# Mutating a nanobody against an SH3 domain-containing protein

The target was an SH3 domain-containing protein from Pseudonocardiaceae.

Target sequence: MESSRIFAALGTVAAVLTWVNPPVAVAEPAGKEVPAAAACRQHAHSAKDPFNNGYPSKGSVPVRSAGPYADCRIDGYIDDSTRLHYHCYTTNDHGNTWTWVRVVGENIAGWVWDNNLKGNGSAVRC

Starting nanobody, numbered sequentially rather than by an antibody scheme: DVQLVESGGGLVQPGGSLRLSCAASESILILYNIAWYRQGPGEQRELVAVIYFLGGTLYADSVKGRFTISRDNAKNMVYLLMSNLRPEDTAVYYCNRVKGTPWGQGTQVTVSS

Folding the sequences together gives this model.
Amino acid sequence: MESSRIFAALGTVAAVLTWVNPPVAVAEPAGKEVPAAAACRQHAHSAKDPFNNGYPSKGSVPVRSAGPYADCRIDGYIDDSTRLHYHCYTTNDHGNTWTWVRVVGENIAGWVWDNNLKGNGSAVRC
Amino acid sequence: DVQLVESGGGLVQPGGSLRLSCAASESILILYNIAWYRQGPGEQRELVAVIYFLGGTLYADSVKGRFTISRDNAKNMVYLLMSNLRPEDTAVYYCNRVKGTPWGQGTQVTVSS
């Protein structure tokens, strides 16, 4: 097992905004502004997918224990060698699916966006 | 990206068996969790079985003990062996990556006496 728990390495953001401009938020709901995104908030979760293990699909993937939203504070990062147990997935208010993961053998858990998980996260809704 | 094509459906009597096949367009099925789903008349699509790329399987309660999901990575195939079929197993069956899009055409299974 690698030392792949990276809670201390709060990387600075090396955001490169290429032009292409960041994609403009696309169409708004018919006839009105997109509602203000809900602030970070927790979703229920439990271990419902007992045999589904996987890995992050990228070398530095945020883990957010407070809720399945990009607005939630990042509690740490995991890398593509970190073995995970996928517990269950939820769909947040933006229509994105997130999986509650636990690092195998450690007491580290939280939400990860499914596109950052090999196998596309859990097969089972929370 | 990865295309999955279902086949093997048909008409079968209650108590009968069928094996469905899911052919992948690429030789790298070992990177994906693959599932069979089904949709009966007037129903929503539901998960039937999953085979995980790291090993292991999951079955819906309604099919446990009767259906078996398996794969042959050398042939880029995933299979669903359905045994002891019942009329309520009648549906269009689809294979896909877990929570993947788009959906294929599916393969019809009809169980009738």
């Amino acid at each position: 097992m690698e030392s792949s728990r990276i809670f201390a390495a709060l990387g600075t953001v090396a955001a490169v905004l290429t032009w292409v401009n960041p994609p403009v938020a696309v169409a708004e709901p018919a006839g009105k502004e997109v509602p203000a995104a809900a602030a970070c908030r927790q979703h229920a979760h439990s271990a419902k997918d007992p045999f589904n293990n996987g890995y992050p699909s990228k070398g530095s993937v945020p883990v957010r224990s407070a809720g399945p939203y990009a607005d939630c504070r990042i509690d740490g990062y995991i890398d593509d060698s970190t073995r995970l147990h996928y517990h269950c997935y939820t769909t947040n208010d933006h229509g994105n699916t997130w999986t509650w993961v636990r690092v195998v053998g450690e007491n580290i858990a939280g939400w990860v966006w499914d596109n950052n998980l090999k196998g596309n996260g859990s097969a089972v809704r929370c | 990206d990865v295309q999955l094509v279902e086949s093997g459906g048909g008409l079968v009597q209650p108590g009968g068996s069928l094996r469905l096949s899911c052919a992948a367009s690429e030789s790298i099925l070992i990177l994906y969790n693959i599932a069979w789903y089904r949709q009966g008349p007037g129903e929503q699509r539901e998960l039937v079985a999953v085979i995980y790329f790291l090993g292991g399987t999951l079955y819906a309660d309604s099919v446990k003990g009767r259906f078996t999901i398996s794969r042959d990575n050398a042939k880029n195939m995933v299979y669903l062996l359905m045994s002891n079929l019942r009329p309520e197993d009648t549906a269009v069956y689809y294979c896909n990556r877990v929570k993947g899009t788009p959906w294929g055409q599916g393969t019809q299974v009809t169980v009738s006496s």

Nothing here rests on binding measurements; every structure and outcome was predicted.

## 1. p.Tyr52Gln

Let's talk about p.Tyr52Gln, in the binder's CDR2. It was predicted to hurt binding. The tyrosine had hydrogen-bonded to target Asp49 and rested against target Phe51 and Asn52; glutamine kept only Phe51. Binder Asn33 and Phe53 picked up contacts, but these apparently could not replace a ring that presented a hydroxyl to the aspartate. The starting design remained the incumbent, our best so far.

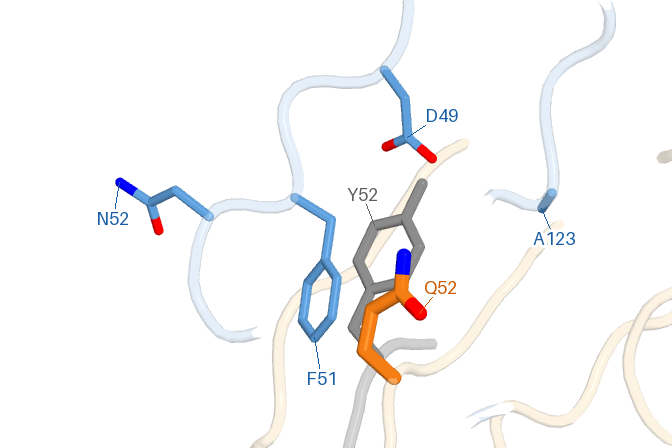
Binder p.Tyr52Gln near target Asp49, Phe51 and Asn52, with the old side chain gray, the new one orange and target residues blue. In every panel, a dashed line is a polar contact in that particular model; some don't hold up in repeat predictions, and the text doesn't count them.

## 2. p.Asn33His

Of the two, the incumbent and the p.Asn33His variant, the better predicted binder was the variant, by a wide margin. This CDR1 asparagine had hydrogen-bonded to target Asn52. Histidine instead lay against target Phe51 and Gly119 and hydrogen-bonded to the backbone of Gly121, so its compact, polar ring seemed to do two jobs at once.

Binder Tyr32, Tyr52 and Phe53 also gained contacts, with target Asn120, Asp49 and Phe51 respectively, while binder Val98 lost a backbone hydrogen bond to target Asn120. This design became the incumbent.

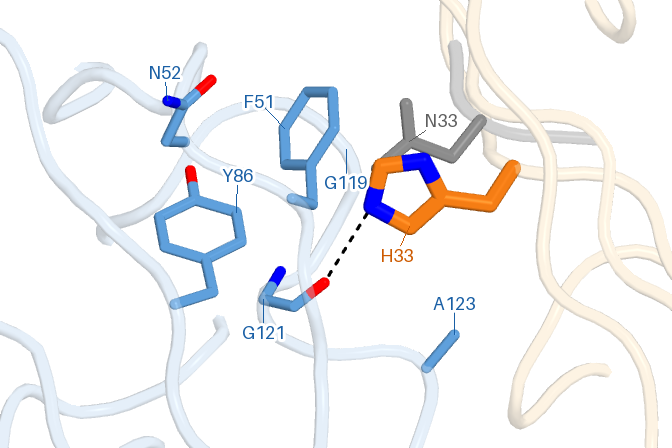
Binder p.Asn33His amid target Phe51, Asn52, Gly119 and Gly121.

## 3. p.Lys99Ser

Predicted binding after p.Lys99Ser was sharply reduced. In CDR3, the lysine had formed a salt bridge with target Asp114 and hydrogen bonds to the target backbone at Asn120 and Ser122. Serine still touched target Tyr89 and Thr97, as lysine had, but lost all those polar links, presumably because it was short and uncharged. We kept the lysine.

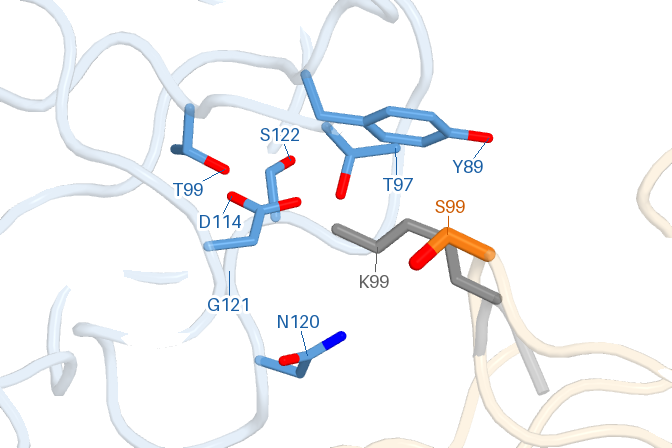
Binder p.Lys99Ser with target Tyr89, Thr97, Asp114, Asn120 and Ser122.

## 4. p.Val98Leu

Checked in silico, p.Val98Leu looked like a downgrade. Both side chains at this CDR3 position met target Ala123. The leucine design regained the backbone hydrogen bond to target Asn120, but binder Leu54 lost touch with target Phe51. Perhaps the larger side chain shifted how the binder sat. Valine stayed.

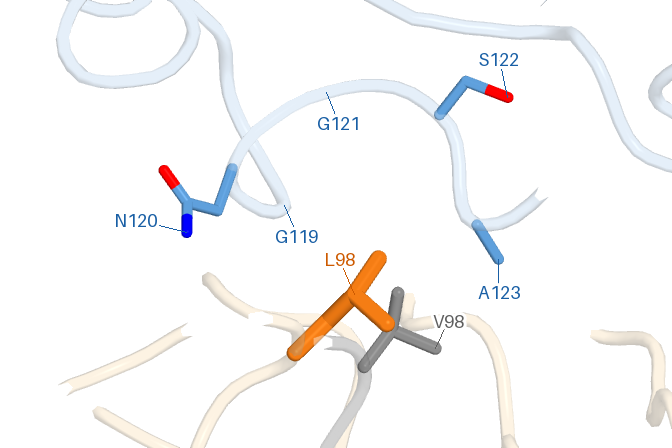
Binder p.Val98Leu beside target Asn120 and Ala123.

## 5. p.Val98Ile

The sequence containing p.Val98Ile was predicted to bind more loosely than the incumbent. Isoleucine preserved valine's branching and its contact with target Ala123, so the contacts did not explain the drop. Taken with leucine, it suggested that extra bulk was unwelcome here, and we again kept valine.

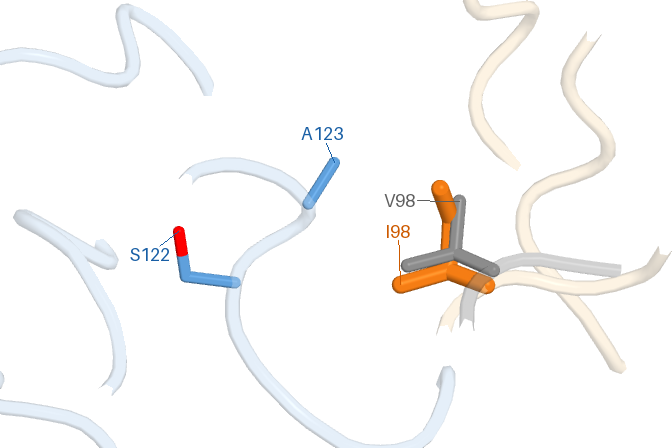
Binder p.Val98Ile next to target Ser122 and Ala123.

## 6. p.His33Gly

Now let's talk about p.His33Gly. It was predicted to hurt binding badly. Without a side chain, the position only grazed target Gly119, giving up Phe51 and the hydrogen bond to Gly121. Binder Tyr32 and Leu54 lost contacts too, although binder Val98 recovered its backbone bond. The histidine ring had probably helped to seat its neighbors, and it stayed.

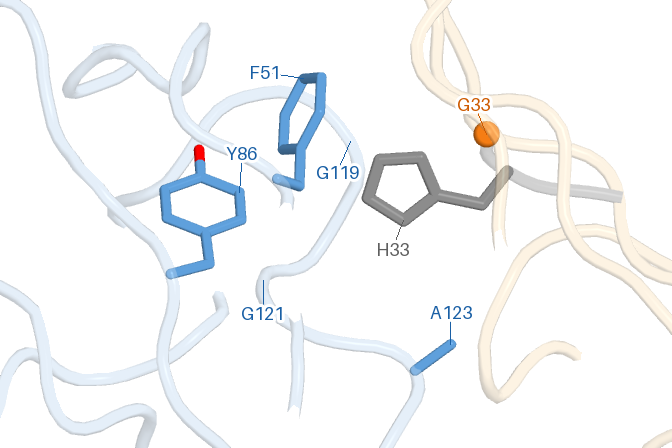
Binder p.His33Gly facing target Phe51, Gly119 and Gly121.

## 7. p.Leu58Val

Between the incumbent and the p.Leu58Val variant, the predictions strongly favored the incumbent. This CDR2 leucine had leaned on target Pro50. Valine kept that contact and added target Val124, while binder Tyr32 lost target Asn120. Leucine's longer reach may have suited the proline better, but the contacts hardly accounted for so large a drop. Leucine was retained.

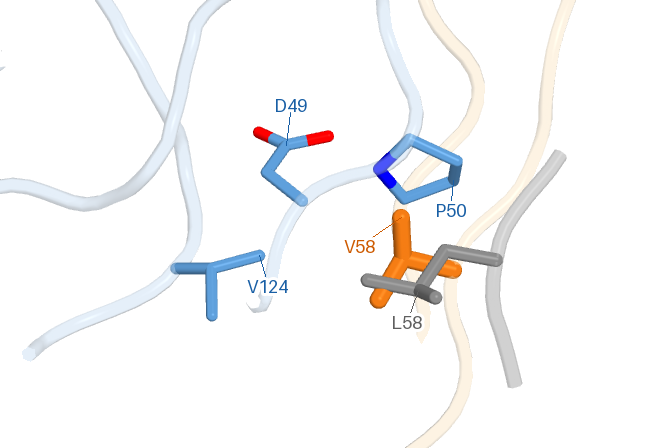
Binder p.Leu58Val near target Pro50 and Val124.

## 8. p.His33Trp

Expected binding after p.His33Trp was greatly reduced. The modelling could not place this variant on the target with confidence, so we could not say what became of histidine's contacts with target Phe51, Gly119 and Gly121. Tryptophan's double ring may simply have been too large. The incumbent held.

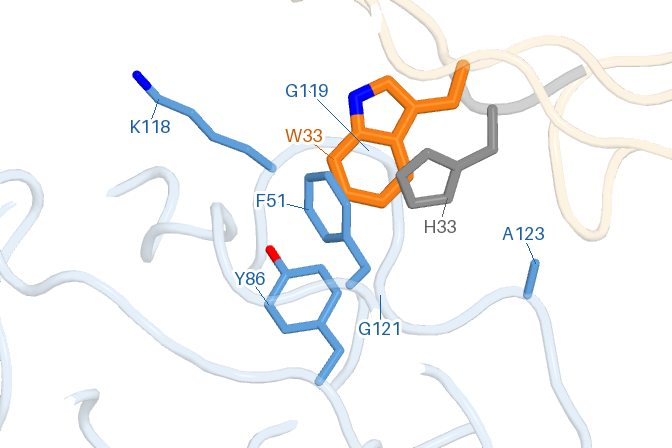
Binder p.His33Trp with target Phe51, Gly119 and Gly121.

## 9. p.Tyr52Trp

In silico, p.Tyr52Trp looked like a major downgrade. Tryptophan kept target Phe51 and reached Pro50, but lost both the hydrogen bond and the close fit with target Asp49. Binder Leu58 also came away from target Pro50. The bigger ring may have displaced that neighbor while offering no hydroxyl to the aspartate. Tyrosine stayed.

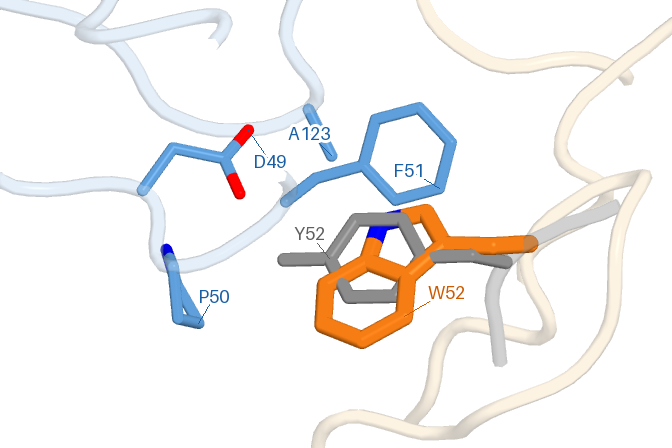
Binder p.Tyr52Trp beside target Asp49, Pro50 and Phe51.

## 10. p.Lys99Tyr

The sequence containing p.Lys99Tyr bound far more loosely in the predictions. Tyrosine lay against target Tyr89, Thr97, Asp114 and Asn120, hydrogen-bonding to Asp114 and the Asn120 backbone, and binder Tyr52 gained target Ala123. Yet the salt bridge and the bond to target Ser122 were gone. As with serine, the likely lesson was that this site needed a positive charge at the end of a long chain. We kept lysine.

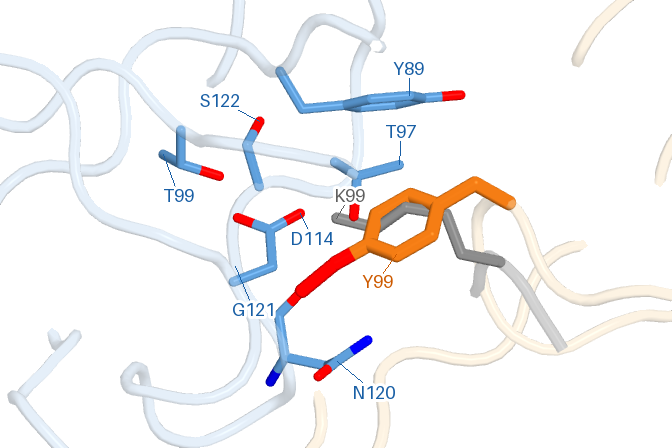
Binder p.Lys99Tyr among target Tyr89, Thr97, Asp114, Asn120 and Ser122.

## 11. p.Gly55Tyr

Let's turn to p.Gly55Tyr. It left predicted binding about the same. The CDR2 glycine had only brushed target Phe51. Tyrosine settled against target Asn53 and hydrogen-bonded to it, but binder Leu54 lost target Phe51. The gain and the loss may have cancelled, and the mutation was not carried forward.

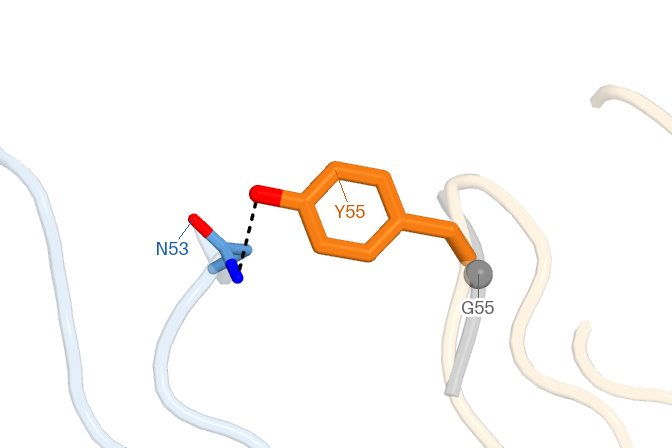
Binder p.Gly55Tyr next to target Asn53.

## 12. p.Tyr52Val

Of the incumbent and the p.Tyr52Val variant, the incumbent was the better predicted binder. Valine touched target Phe51 but, being short and nonpolar, offered nothing to Asp49. Its neighbors reshuffled: binder His33 traded target Phe51 for Ala123, binder Leu58 gained Phe51, and binder Val50 and Phe53 lost Ala123 and Phe51 respectively. Tyrosine seemed to organize this whole patch, and it stayed.

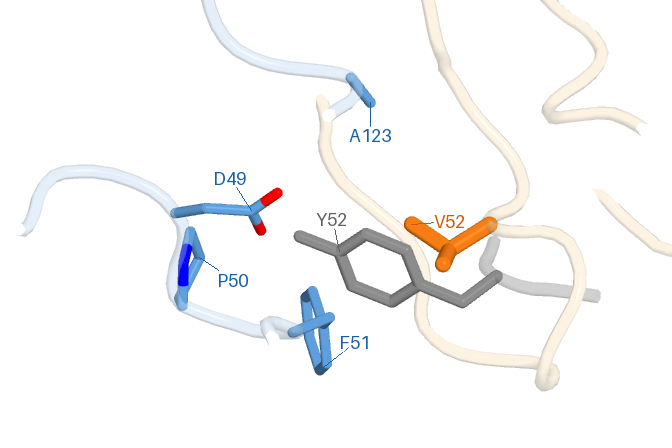
Binder p.Tyr52Val with target Asp49, Phe51 and Ala123.

## 13. p.Tyr52Phe

Modelled binding after p.Tyr52Phe was reduced. This mutation removed only the hydroxyl. The ring still met target Phe51, but left Asp49 and touched Ala123 instead. Binder His33, Val50 and Phe53 changed partners or lost them just as they had with valine. An aromatic ring alone was apparently insufficient, which pointed to the hydrogen bond as its anchor. The incumbent was unchanged.

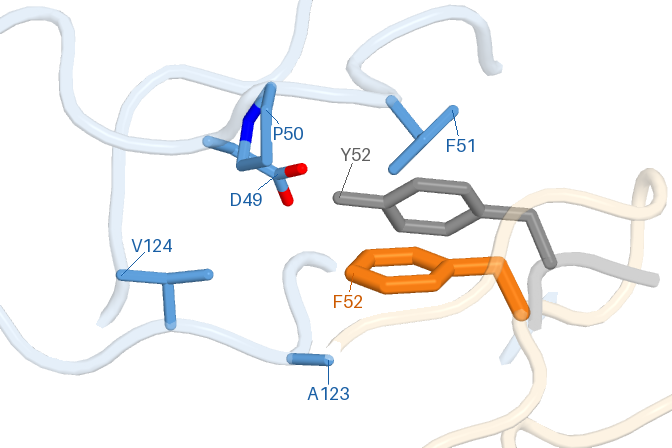
Binder p.Tyr52Phe among target Asp49, Phe51 and Ala123.

## 14. p.His33Tyr

Checked computationally, p.His33Tyr looked like a steep downgrade. Tyrosine kept target Phe51 and Gly119 and added Lys118, but lost the backbone hydrogen bond to Gly121. Binder Leu47 reached target Ala123 and binder Val98 regained its backbone bond, while binder Tyr32, Tyr52 and Phe53 gave up the contacts that had arrived with histidine. The site appeared to need a small ring with a well-placed nitrogen, so histidine remained.

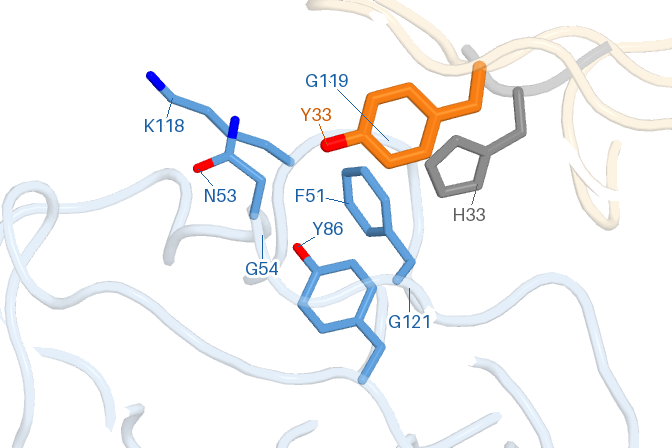
Binder p.His33Tyr near target Phe51, Lys118, Gly119 and Gly121.

## 15. p.Tyr32Leu

The sequence containing p.Tyr32Leu was expected to bind more loosely. This CDR1 tyrosine had rested on target Asn120, whereas leucine found no consistent partner. Binder Val98 recovered its backbone bond, but binder His33 lost its hydrogen bond to target Gly121, and binder Leu54 lost target Phe51. The tyrosine may have mattered chiefly by positioning the adjacent histidine. We kept it.

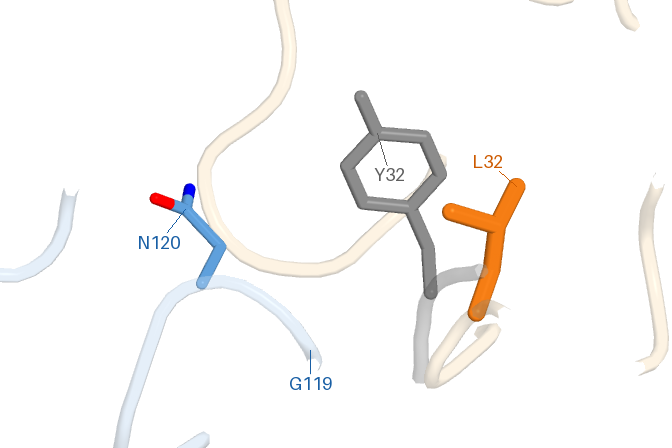
Binder p.Tyr32Leu beside target Gly119 and Asn120.

## 16. p.Leu54Asn

Let's talk about p.Leu54Asn. It was predicted to help binding. In CDR2, leucine had lain against target Phe51 and Asn53. Asparagine kept Phe51 and hydrogen-bonded to the backbone of Asn53, so an amide seemed a better match for this polar stretch of loop. Binder Tyr32 lost its contact with target Asn120, which suggested that contact was dispensable. This design, carrying His33 and Asn54, became the incumbent.

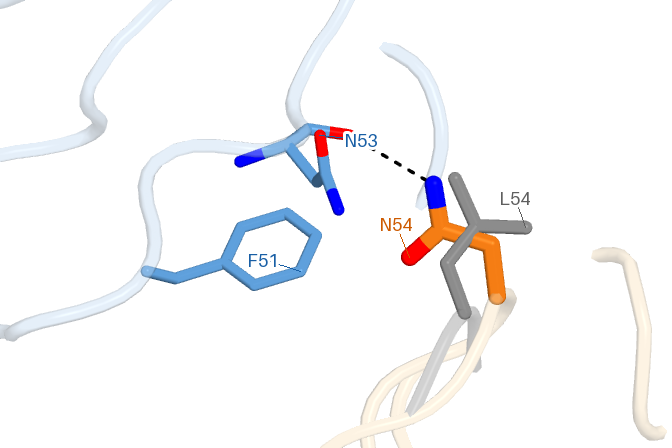
Binder p.Leu54Asn with target Phe51 and Asn53.

## 17. p.Tyr52Phe

Between the new incumbent and its p.Tyr52Phe variant, the incumbent was by far the better predicted binder. Again the ring left target Asp49, keeping Phe51 and gaining Ala123. Binder His33 and Phe53 lost target Phe51, and binder Val50 lost target Ala123, though binder Tyr32 regained target Asn120. The hydroxyl seemed important in both backgrounds, but the contacts did not show why its removal cost more here. Tyrosine stayed.

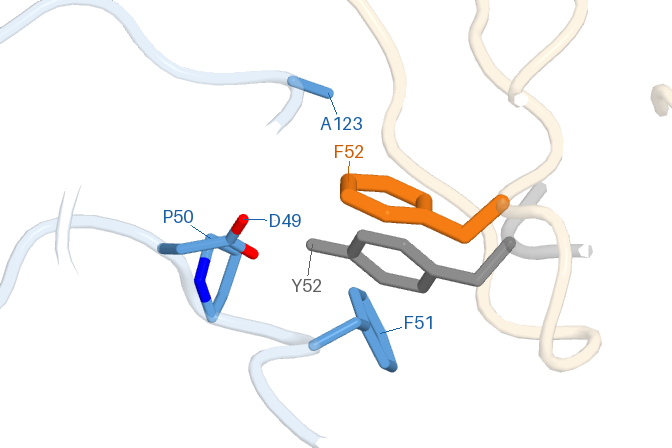
Binder p.Tyr52Phe, in the Asn54 design, near target Asp49, Phe51 and Ala123.

## What this target wanted from a binder

The best design was p.Asn33His + p.Leu54Asn. It was predicted to bind far better than the starting nanobody, and its interface was modelled with confidence.

Final sequence: DVQLVESGGGLVQPGGSLRLSCAASESILILYHIAWYRQGPGEQRELVAVIYFNGGTLYADSVKGRFTISRDNAKNMVYLLMSNLRPEDTAVYYCNRVKGTPWGQGTQVTVSS

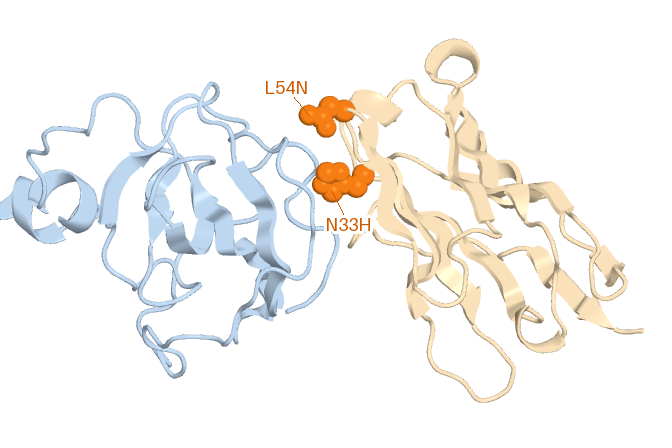
The whole final complex, with the target pale blue, the binder pale orange and the side chains from p.Asn33His + p.Leu54Asn as orange spheres.

The predictions favored three anchors on the binder. Position 33 called for histidine, a compact ring that touched target Phe51 and Gly119 and hydrogen-bonded to the Gly121 backbone. Position 52 called for tyrosine, with its ring against target Phe51 and its hydroxyl toward Asp49. Position 99 called for lysine, long and positively charged, to pair with target Asp114 and the backbone of Asn120 and Ser122.

Around these, they favored binder Asn54 for the target's Asn53 backbone, binder Leu58 against target Pro50, compact binder Val98 against target Ala123, and tyrosine at binder position 32. Binder Val50 and Phe53 also contributed contacts but were never varied, and binder position 55 tolerated tyrosine without benefit.

The things to avoid, by these predictions, were removing or enlarging the ring at binder position 33, losing the hydroxyl at 52 or the charge at 99, shortening 58 and adding bulk at 98. Extra contacts alone were a poor guide, since several designs gained new ones and were still predicted to bind worse.